The target was a DUF6894 domain-containing protein from Aureimonas.

Target sequence: MRYFLHLIQTYETVRDPEGSVHPNLADARGEAVDAARQMMSGAVRGGWDISDWAIEIADEHGVILDRLPFSSTLRPAERAASSPSPDADREVAAETNR

Starting nanobody, numbered sequentially like the target: QVQLVETGGGLVQPGGSLRLSCTASGFLYLFLERTWYRQAPGKQRELVAVINPDGSNTNYTDSVRGRFTISRDNTKNMVYLQMNSLKPEDTAVYYCNVFNRSSWGQGTQVTVSS

Predicted starting complex, target first:
């Protein structure tokens, strides 16, 4: 099936003119996630925050199937496990897992 | 589905030239850094060249600097590697890719032999 991956920037949309063939929506979404993360990586090195951008996935009839905000592709940072804690003696969990 | 396809490899004499092409089938590749890697028999794959999305910034591994040129044509979603002054140590399978992707195409064989 042909999917169109439109790039939604802060002030403009750059439309995918040809689309690309994917076996299903999940595959197209995987490409969009990977591309969003790589664009953010390059932008950060230049000092730009583009996490407000999105990729809009449409079918060949123009029907919007999914919208992927760039920020949604990032996971929260995990807490460092090595923090000292007075509660370490209680067997207790290191505090706050999460 | 194959999204990046390498072509243009071949057999060439030392001192010769080749131009490799990378065809991308996907709109978003226009907005990514693009790379060439190579892998010689018995060696690890190594980064050869990188080009930023608008083509204004390039970088190369030391062994090819001044001999190889990476370029891109965003109207065709193509990336190229012009290889001049080829040496036997340039013999390898050449791959185009993007950073942090674990899947690879078939590559294109470059053989430099007298």
């Amino acid at each position: 099936m042909r999917y169109f991956l439109h790039l939604i920037q802060t002030y403009e949309t750059v439309r995918d003119p040809e689309g690309s063939v994917h076996p299903n929506l999940a595959d197209a979404r995987g490409e969009a996630v990977d591309a969003a993360r790589q664009m953010m990586s390059g932008a950060v090195r230049g000092g730009w925050d583009i996490s407000d951008w999105a990729i809009e996935i449409a079918d060949e009839h123009g029907v919007i199937l999914d919208r992927l905000p760039f920020s949604s592709t990032l996971r929260p940072a995990e807490r460092a496990a090595s923090s000292p804690s007075p509660d370490a003696d209680r067997e207790v969990a290191a505090e706050t897992n999460r | 589905q194959v999204q990046l396809v390498e072509t243009g490899g071949g057999l060439v004499q030392p001192g010769g030239s080749l131009r490799l092409s990378c065809t991308a089938s996907g709109f978003l590749y226009l907005f990514l850094e693009r790379t060439w890697y190579r892998q010689a028999p018995g060696k690890q794959r190594e980064l050869v060249a990188v080009i930023n999305p608008d083509g204004s910034n390039t970088n190369y591994t030391d062994s090819v600097r001044g001999r190889f040129t990476i370029s891109r044509d965003n109207t065709k979603n193509m990336v190229y590697l012009q290889m001049n002054s080829l040496k036997p140590e340039d013999t390898a399978v050449y791959y185009c890719n993007v950073f942090n992707r674990s899947s690879w195409g078939q590559g294109t064989q470059v053989t430099v032999s007298s």

All structures and binding outcomes here were computed predictions, not measurements.

## Round 1: position 31

Once F to A at position 31 was adopted, the binder was predicted to bind far more loosely. In CDR1, F31 had rested against target L7, V14 and M39. Alanine probably could not fill this hydrophobic patch, although no reliable pose emerged. The parent sequence was kept.

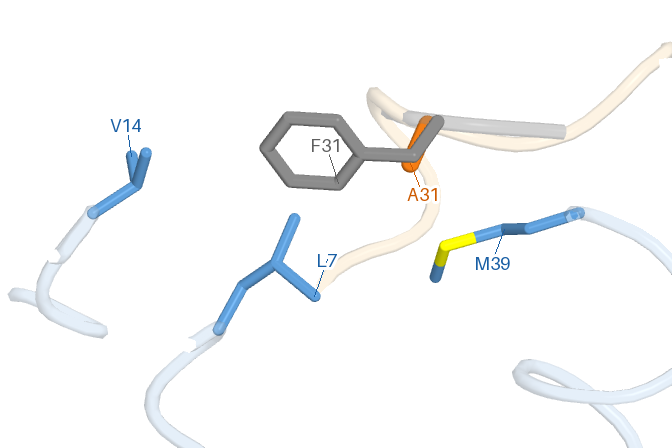
F to A at position 31, overlaid on the earlier pose near L7, V14 and M39, with the old side chain gray, the new one orange and target residues blue. Throughout, dashed lines are the polar contacts of just the one model drawn; some don't hold up in repeat predictions, and the text doesn't count them.

## Round 2: position 33

In the computational screen, E to V at position 33 was predicted to weaken binding greatly. This CDR1 glutamate had formed a salt bridge with helical R45 of the target. The variant could not be placed with confidence, plausibly because valine offered arginine no countercharge. E33 stayed.

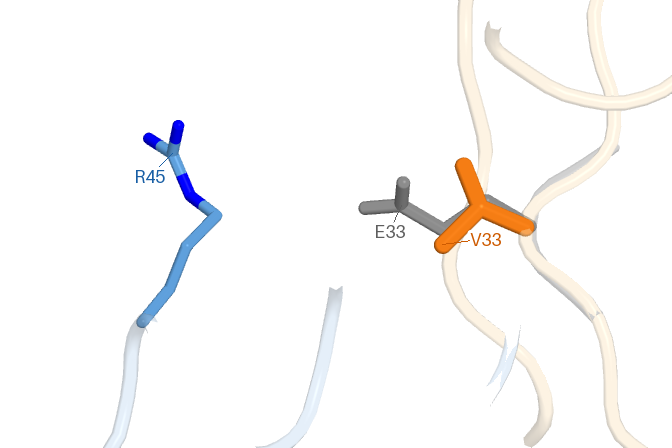
F27's CDR1 neighbor at position 33, changed from E to V, shown with target R45.

## Round 3: position 27

The computed result for F to Y at position 27 was much weaker binding. F27 had lain along the target loop from V14 to P17. Tyrosine lost the R15 contact, while binder Q1 reached target P23 and binder Q3 hydrogen-bonded to the target's V21 backbone. These changes hardly explained so large a loss, but the added hydroxyl seemed unwelcome. It was dropped.

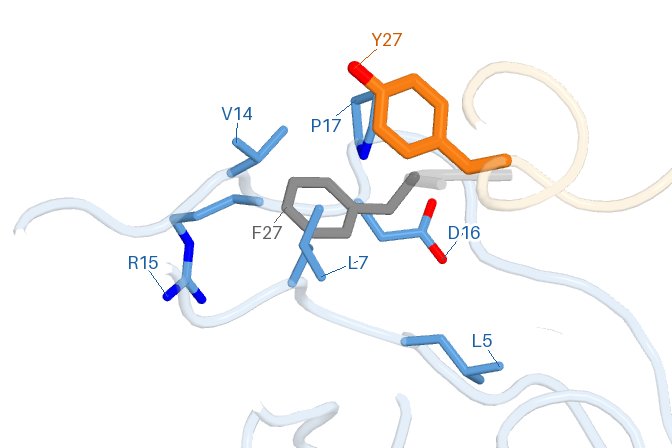
F to Y at position 27, beside target V14, R15, D16 and P17.

## Round 4: positions 27 and 31

After F to Y at both positions 27 and 31, the binder was expected to bind far more loosely, and the pair was rejected. No dependable pose formed. A hydroxyl might have been costly among target L7, V14 and M39, but Y27 alone had already fared badly, so Y31 could not be judged separately.

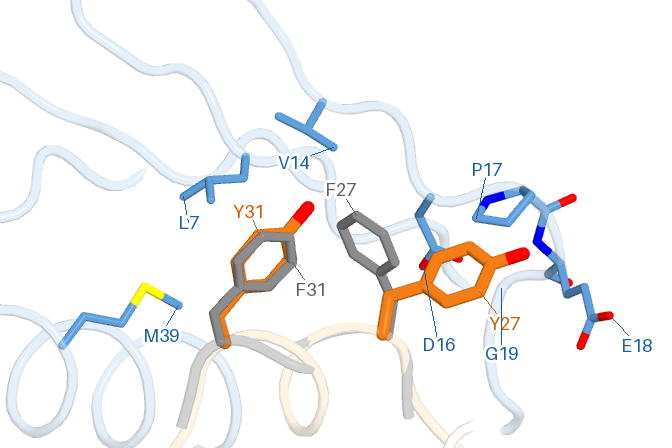
F to Y at positions 27 and 31, overlaid on the earlier pose near target L7, V14, D16, P17 and M39.

## Round 5: positions 28 and 101

Once L to V at position 28 and R to N at position 101 were made, the modelled grip was looser than that of the parent sequence. The shorter V28 kept target L5, A35 and M39 and met E31, but lost I55. In CDR3, neutral N101 gave up the salt bridge to target D34 and found no steady partner. Either loss could have mattered, and neither substitution was kept.

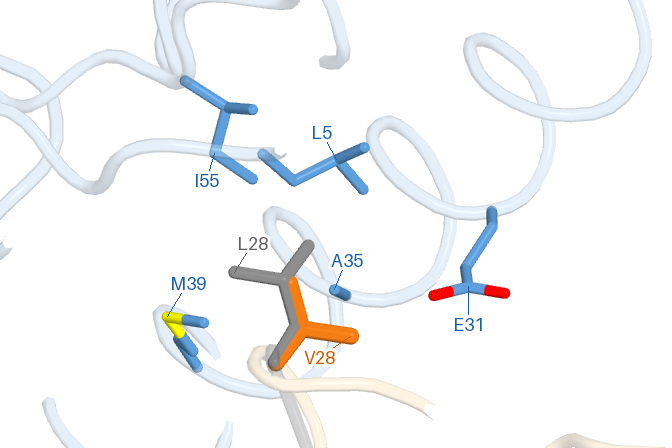
L to V at position 28, with the old binder overlaid on the new pose, near target L5, E31, A35, M39 and I55.

## Round 6: positions 27 and 101

F to L at position 27 with R to K at position 101 improved predicted binding. L27 touched only V14 and D16 of the target loop, and K101 paired with target E31 instead of D34. The pose shifted: binder Q3 and Y29 gained hydrogen bonds to the target's V21 backbone and E31, respectively, while binder F99 lost its backbone bond to target Q38. The new seating may have helped, though neither substitution could be credited alone. Both entered the parent sequence.

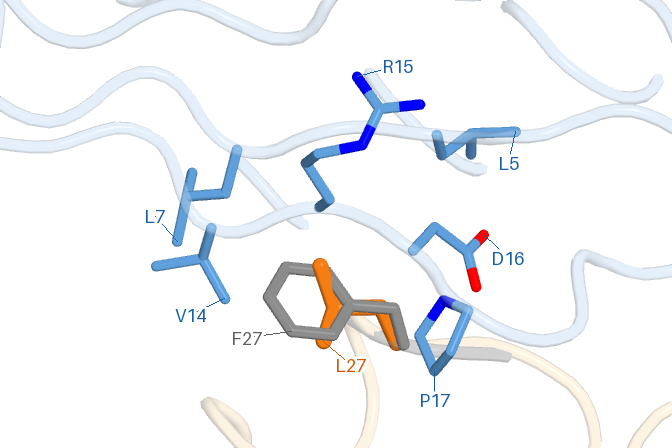
F to L at position 27, with the old binder overlaid on the new pose, beside target V14 to P17.

## Round 7: positions 27 and 58

With L to H at position 27 and T to M at position 58 adopted, the binder was predicted to bind far more loosely. H27 added target P17 in a shifted pose, while position 58, in CDR2, made no lasting contact before or after. A polar ring may have suited the loop poorly, but the contacts did not settle this. Both were discarded.

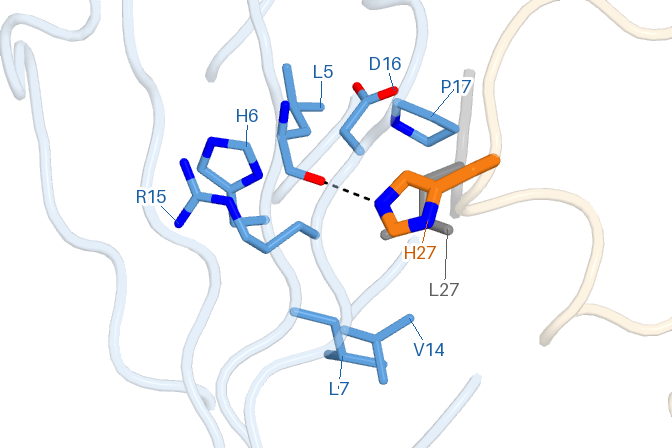
L to H at position 27, beside target V14, D16 and P17.

## Round 8: positions 26 and 59

In the screen, G to Y at position 26 with N to H at position 59 was predicted to weaken binding sharply. G26, in CDR1, had grazed target G19 and S20, whereas N59, in CDR2, had no steady partner. No credible pose resulted, perhaps because the ring crowded a space suited to glycine. The parent sequence stood.

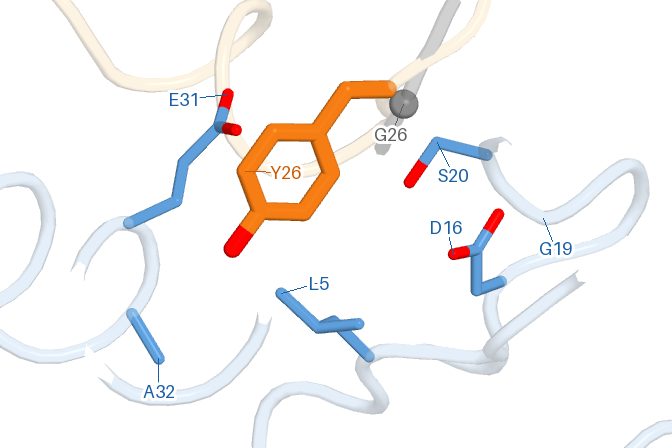
G to Y at position 26, overlaid on the earlier pose near target G19 and S20.

## Round 9: position 102

For S to G at position 102, computed binding was essentially unaltered. Neither residue at this CDR3 position engaged the target steadily, which probably explained the tolerance. Binder F99 regained its backbone bond to target Q38 without evident benefit, and serine was retained.

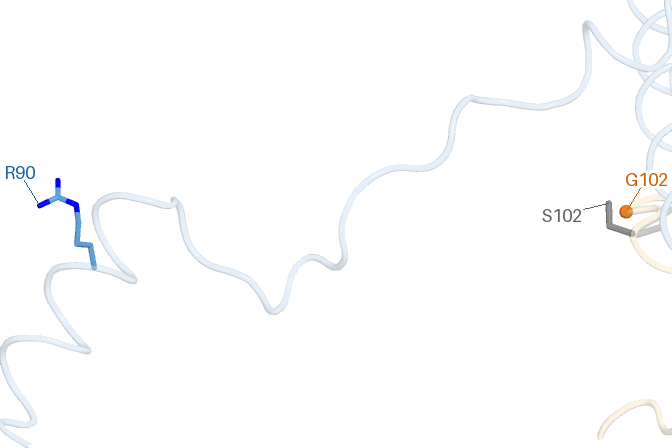
S to G at position 102, shown with target R90.

## Round 10: positions 27 and 102

After L to Y at position 27 and S to L at position 102, much looser binding was expected. L27 had touched target V14 and D16, S102 had held nothing steadily, and the variant's placement was uncertain. Round 3 made tyrosine the likelier cause. Neither substitution went forward.

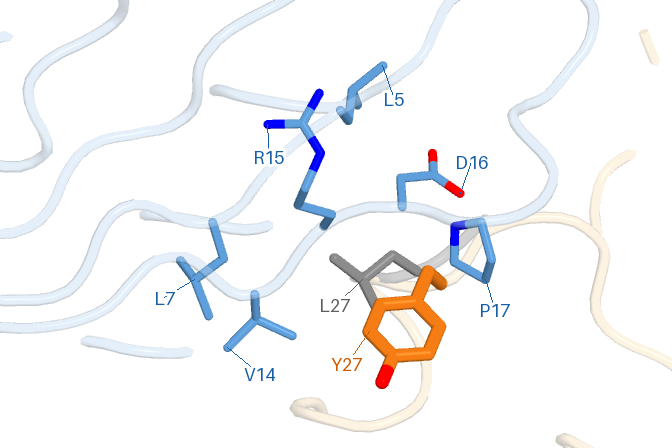
L to Y at position 27, near target V14 to P17.

## Round 11: positions 27 and 57

Once L to Y at position 27 and N to H at position 57 were made, the modelled grip was far looser than the parent's. The pose moved, Y27 added target P17, and binder Q1 met target V21. Position 57, in CDR2, still lacked a stable contact. Touching more of the loop apparently did not mean fitting it better, and the pair was dropped.

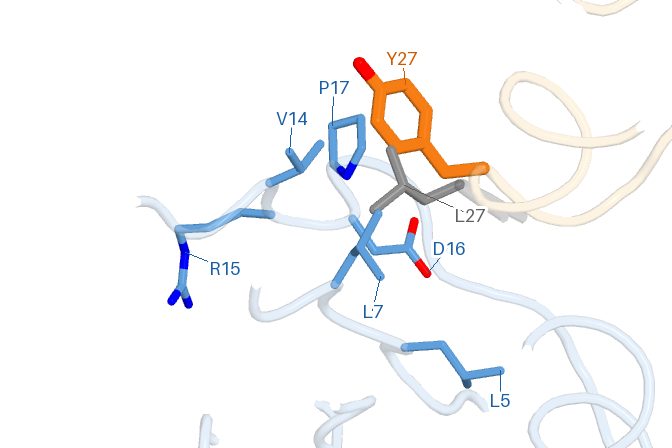
L to Y at position 27, with target V14, D16 and P17.

## Round 12: positions 26 and 99

G to A at position 26 with F to N at position 99 greatly weakened predicted binding. A26 brushed target S20 and E31 instead of G19 and S20. In CDR3, N99 hydrogen-bonded to target Q38, which F99 had only skimmed, and binder L32 also met Q38 as the pose shifted. These contacts left the loss unexplained. G26 and F99 remained.

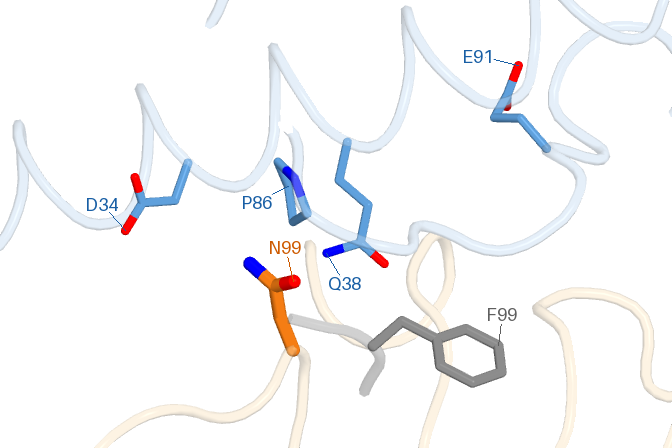
F to N at position 99, near target D34 and Q38.

## Round 13: position 28

Once L to F at position 28 was adopted, the binder was predicted to bind far more loosely. L28 had nestled between the target's strand residues L5 and I55 and helical A35 and M39. The rigid, larger ring probably did not fit, though there was no reliable pose to confirm it. Leucine was kept.

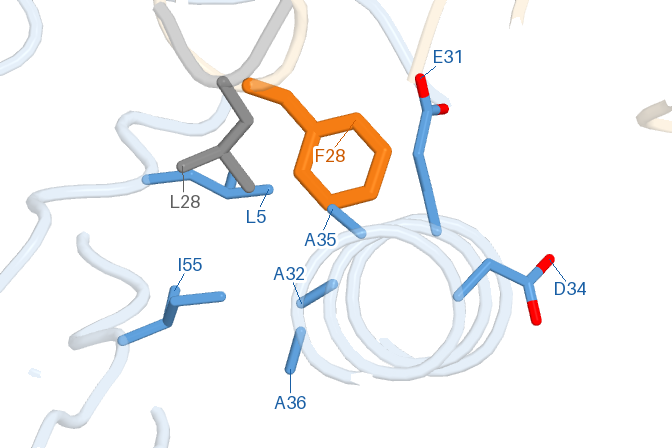
L to F at position 28, overlaid on the earlier pose near target L5, A35 and I55.

## Round 14: positions 27 and 59

In the screen, L to V at position 27 with N to H at position 59 was predicted to weaken binding. V27 kept target D16 but lost V14, suggesting too short a reach, and H59 found no steady partner. In the shifted pose, binder L28 gained target L7 and binder F99 regained its backbone bond to target Q38, evidently without compensating. The parent sequence was unchanged.

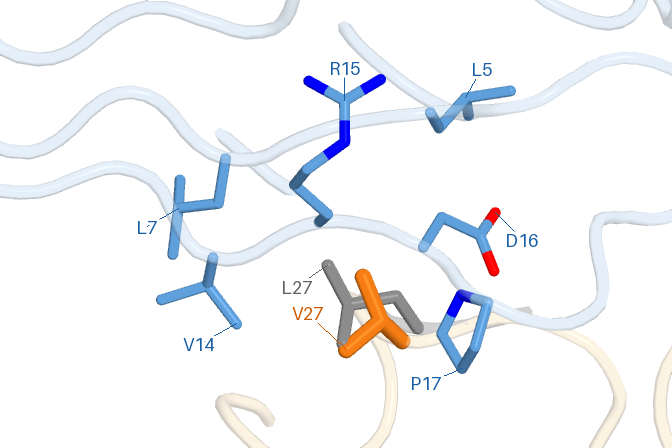
L to V at position 27, beside target V14 and D16.

## Round 15: position 101

The computed result for K to Y at position 101 was tighter binding. Lysine's salt bridge to target E31 gave way to a tyrosine that lay against target D34 and hydrogen-bonded to the A35 backbone. Binder Y29 also gained packing against E31. A broad ring with a polar tip seemed to suit this helix better than a flexible charge. Y101 joined the parent sequence.

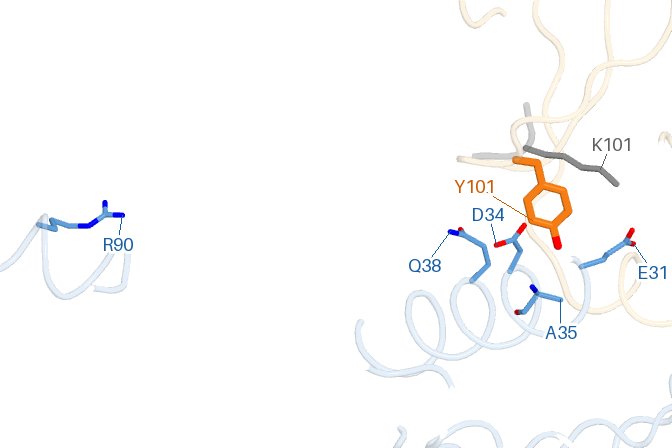
K to Y at position 101, near target E31, D34 and A35.

## Round 16: positions 27 and 100

After L to R at position 27 and N to Q at position 100, the binder was expected to bind far more loosely. Arginine might have paired with target D16, but it replaced a hydrophobic partner for V14 and put a charge near R15. N100, in CDR3, had only grazed target Q38. With no trustworthy pose, the cause stayed uncertain, and both were rejected.

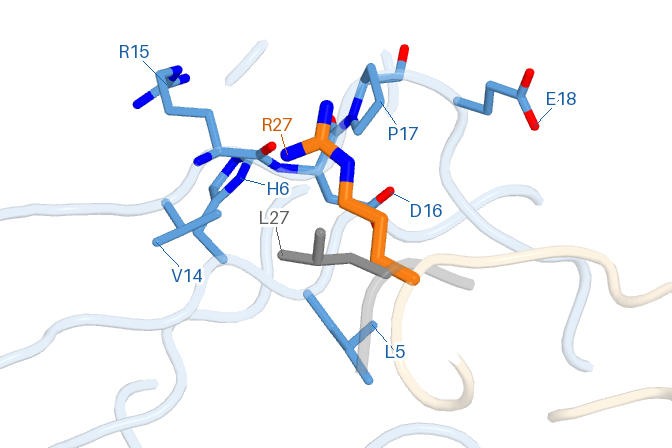
L to R at position 27, overlaid on the earlier pose near target V14, R15 and D16.

## Round 17: positions 31 and 99

Once F to T at position 31 and F to W at position 99 were made, the modelled grip was far looser than the parent's. No convincing pose emerged. Small, polar threonine probably left target L7, V14 and M39 uncovered, echoing round 1, although the larger W99 near target Q38 could also have contributed. Neither was kept.

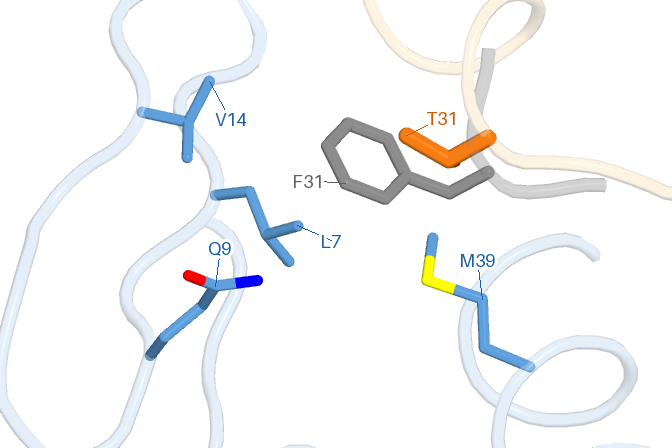
F to T at position 31, overlaid on the earlier pose near target L7, V14 and M39.

## What the predictions favored

The best design came from round 15. It differed from the start by F to L at position 27 and R to Y at position 101, and it had a confidently modelled interface and better predicted binding.

Final sequence: QVQLVETGGGLVQPGGSLRLSCTASGLLYLFLERTWYRQAPGKQRELVAVINPDGSNTNYTDSVRGRFTISRDNTKNMVYLQMNSLKPEDTAVYYCNVFNYSSWGQGTQVTVSS

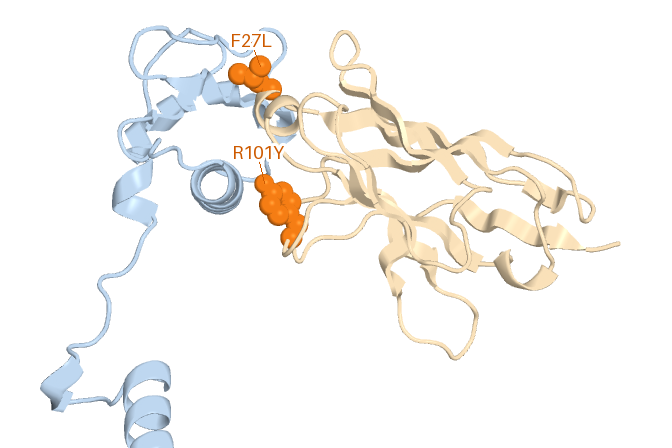
The final complex, with the target pale blue, the binder pale orange and the side chains changed from the start as orange spheres.

CDR1 carried most of the interface. The predictions favored leucine at 28 and phenylalanine at 31 against the target's hydrophobic surface, and an acidic residue at 33 opposite target R45. Position 27 did best with a medium-sized nonpolar side chain against the target loop, though leucine's advantage over phenylalanine was never isolated. In CDR3, tyrosine at 101 was preferred to lysine, offering the target helix both packing and a hydrogen bond. Binder Q1, Q3, Y29 and L32 added contacts but were never varied.

The predictions argued against shrinking F31, enlarging L28, removing the charge at 33 or placing tyrosine at 27. Histidine, arginine or valine at 27, and replacements for G26 or F99, also fared poorly, but only in pairs, so those cautions were less certain.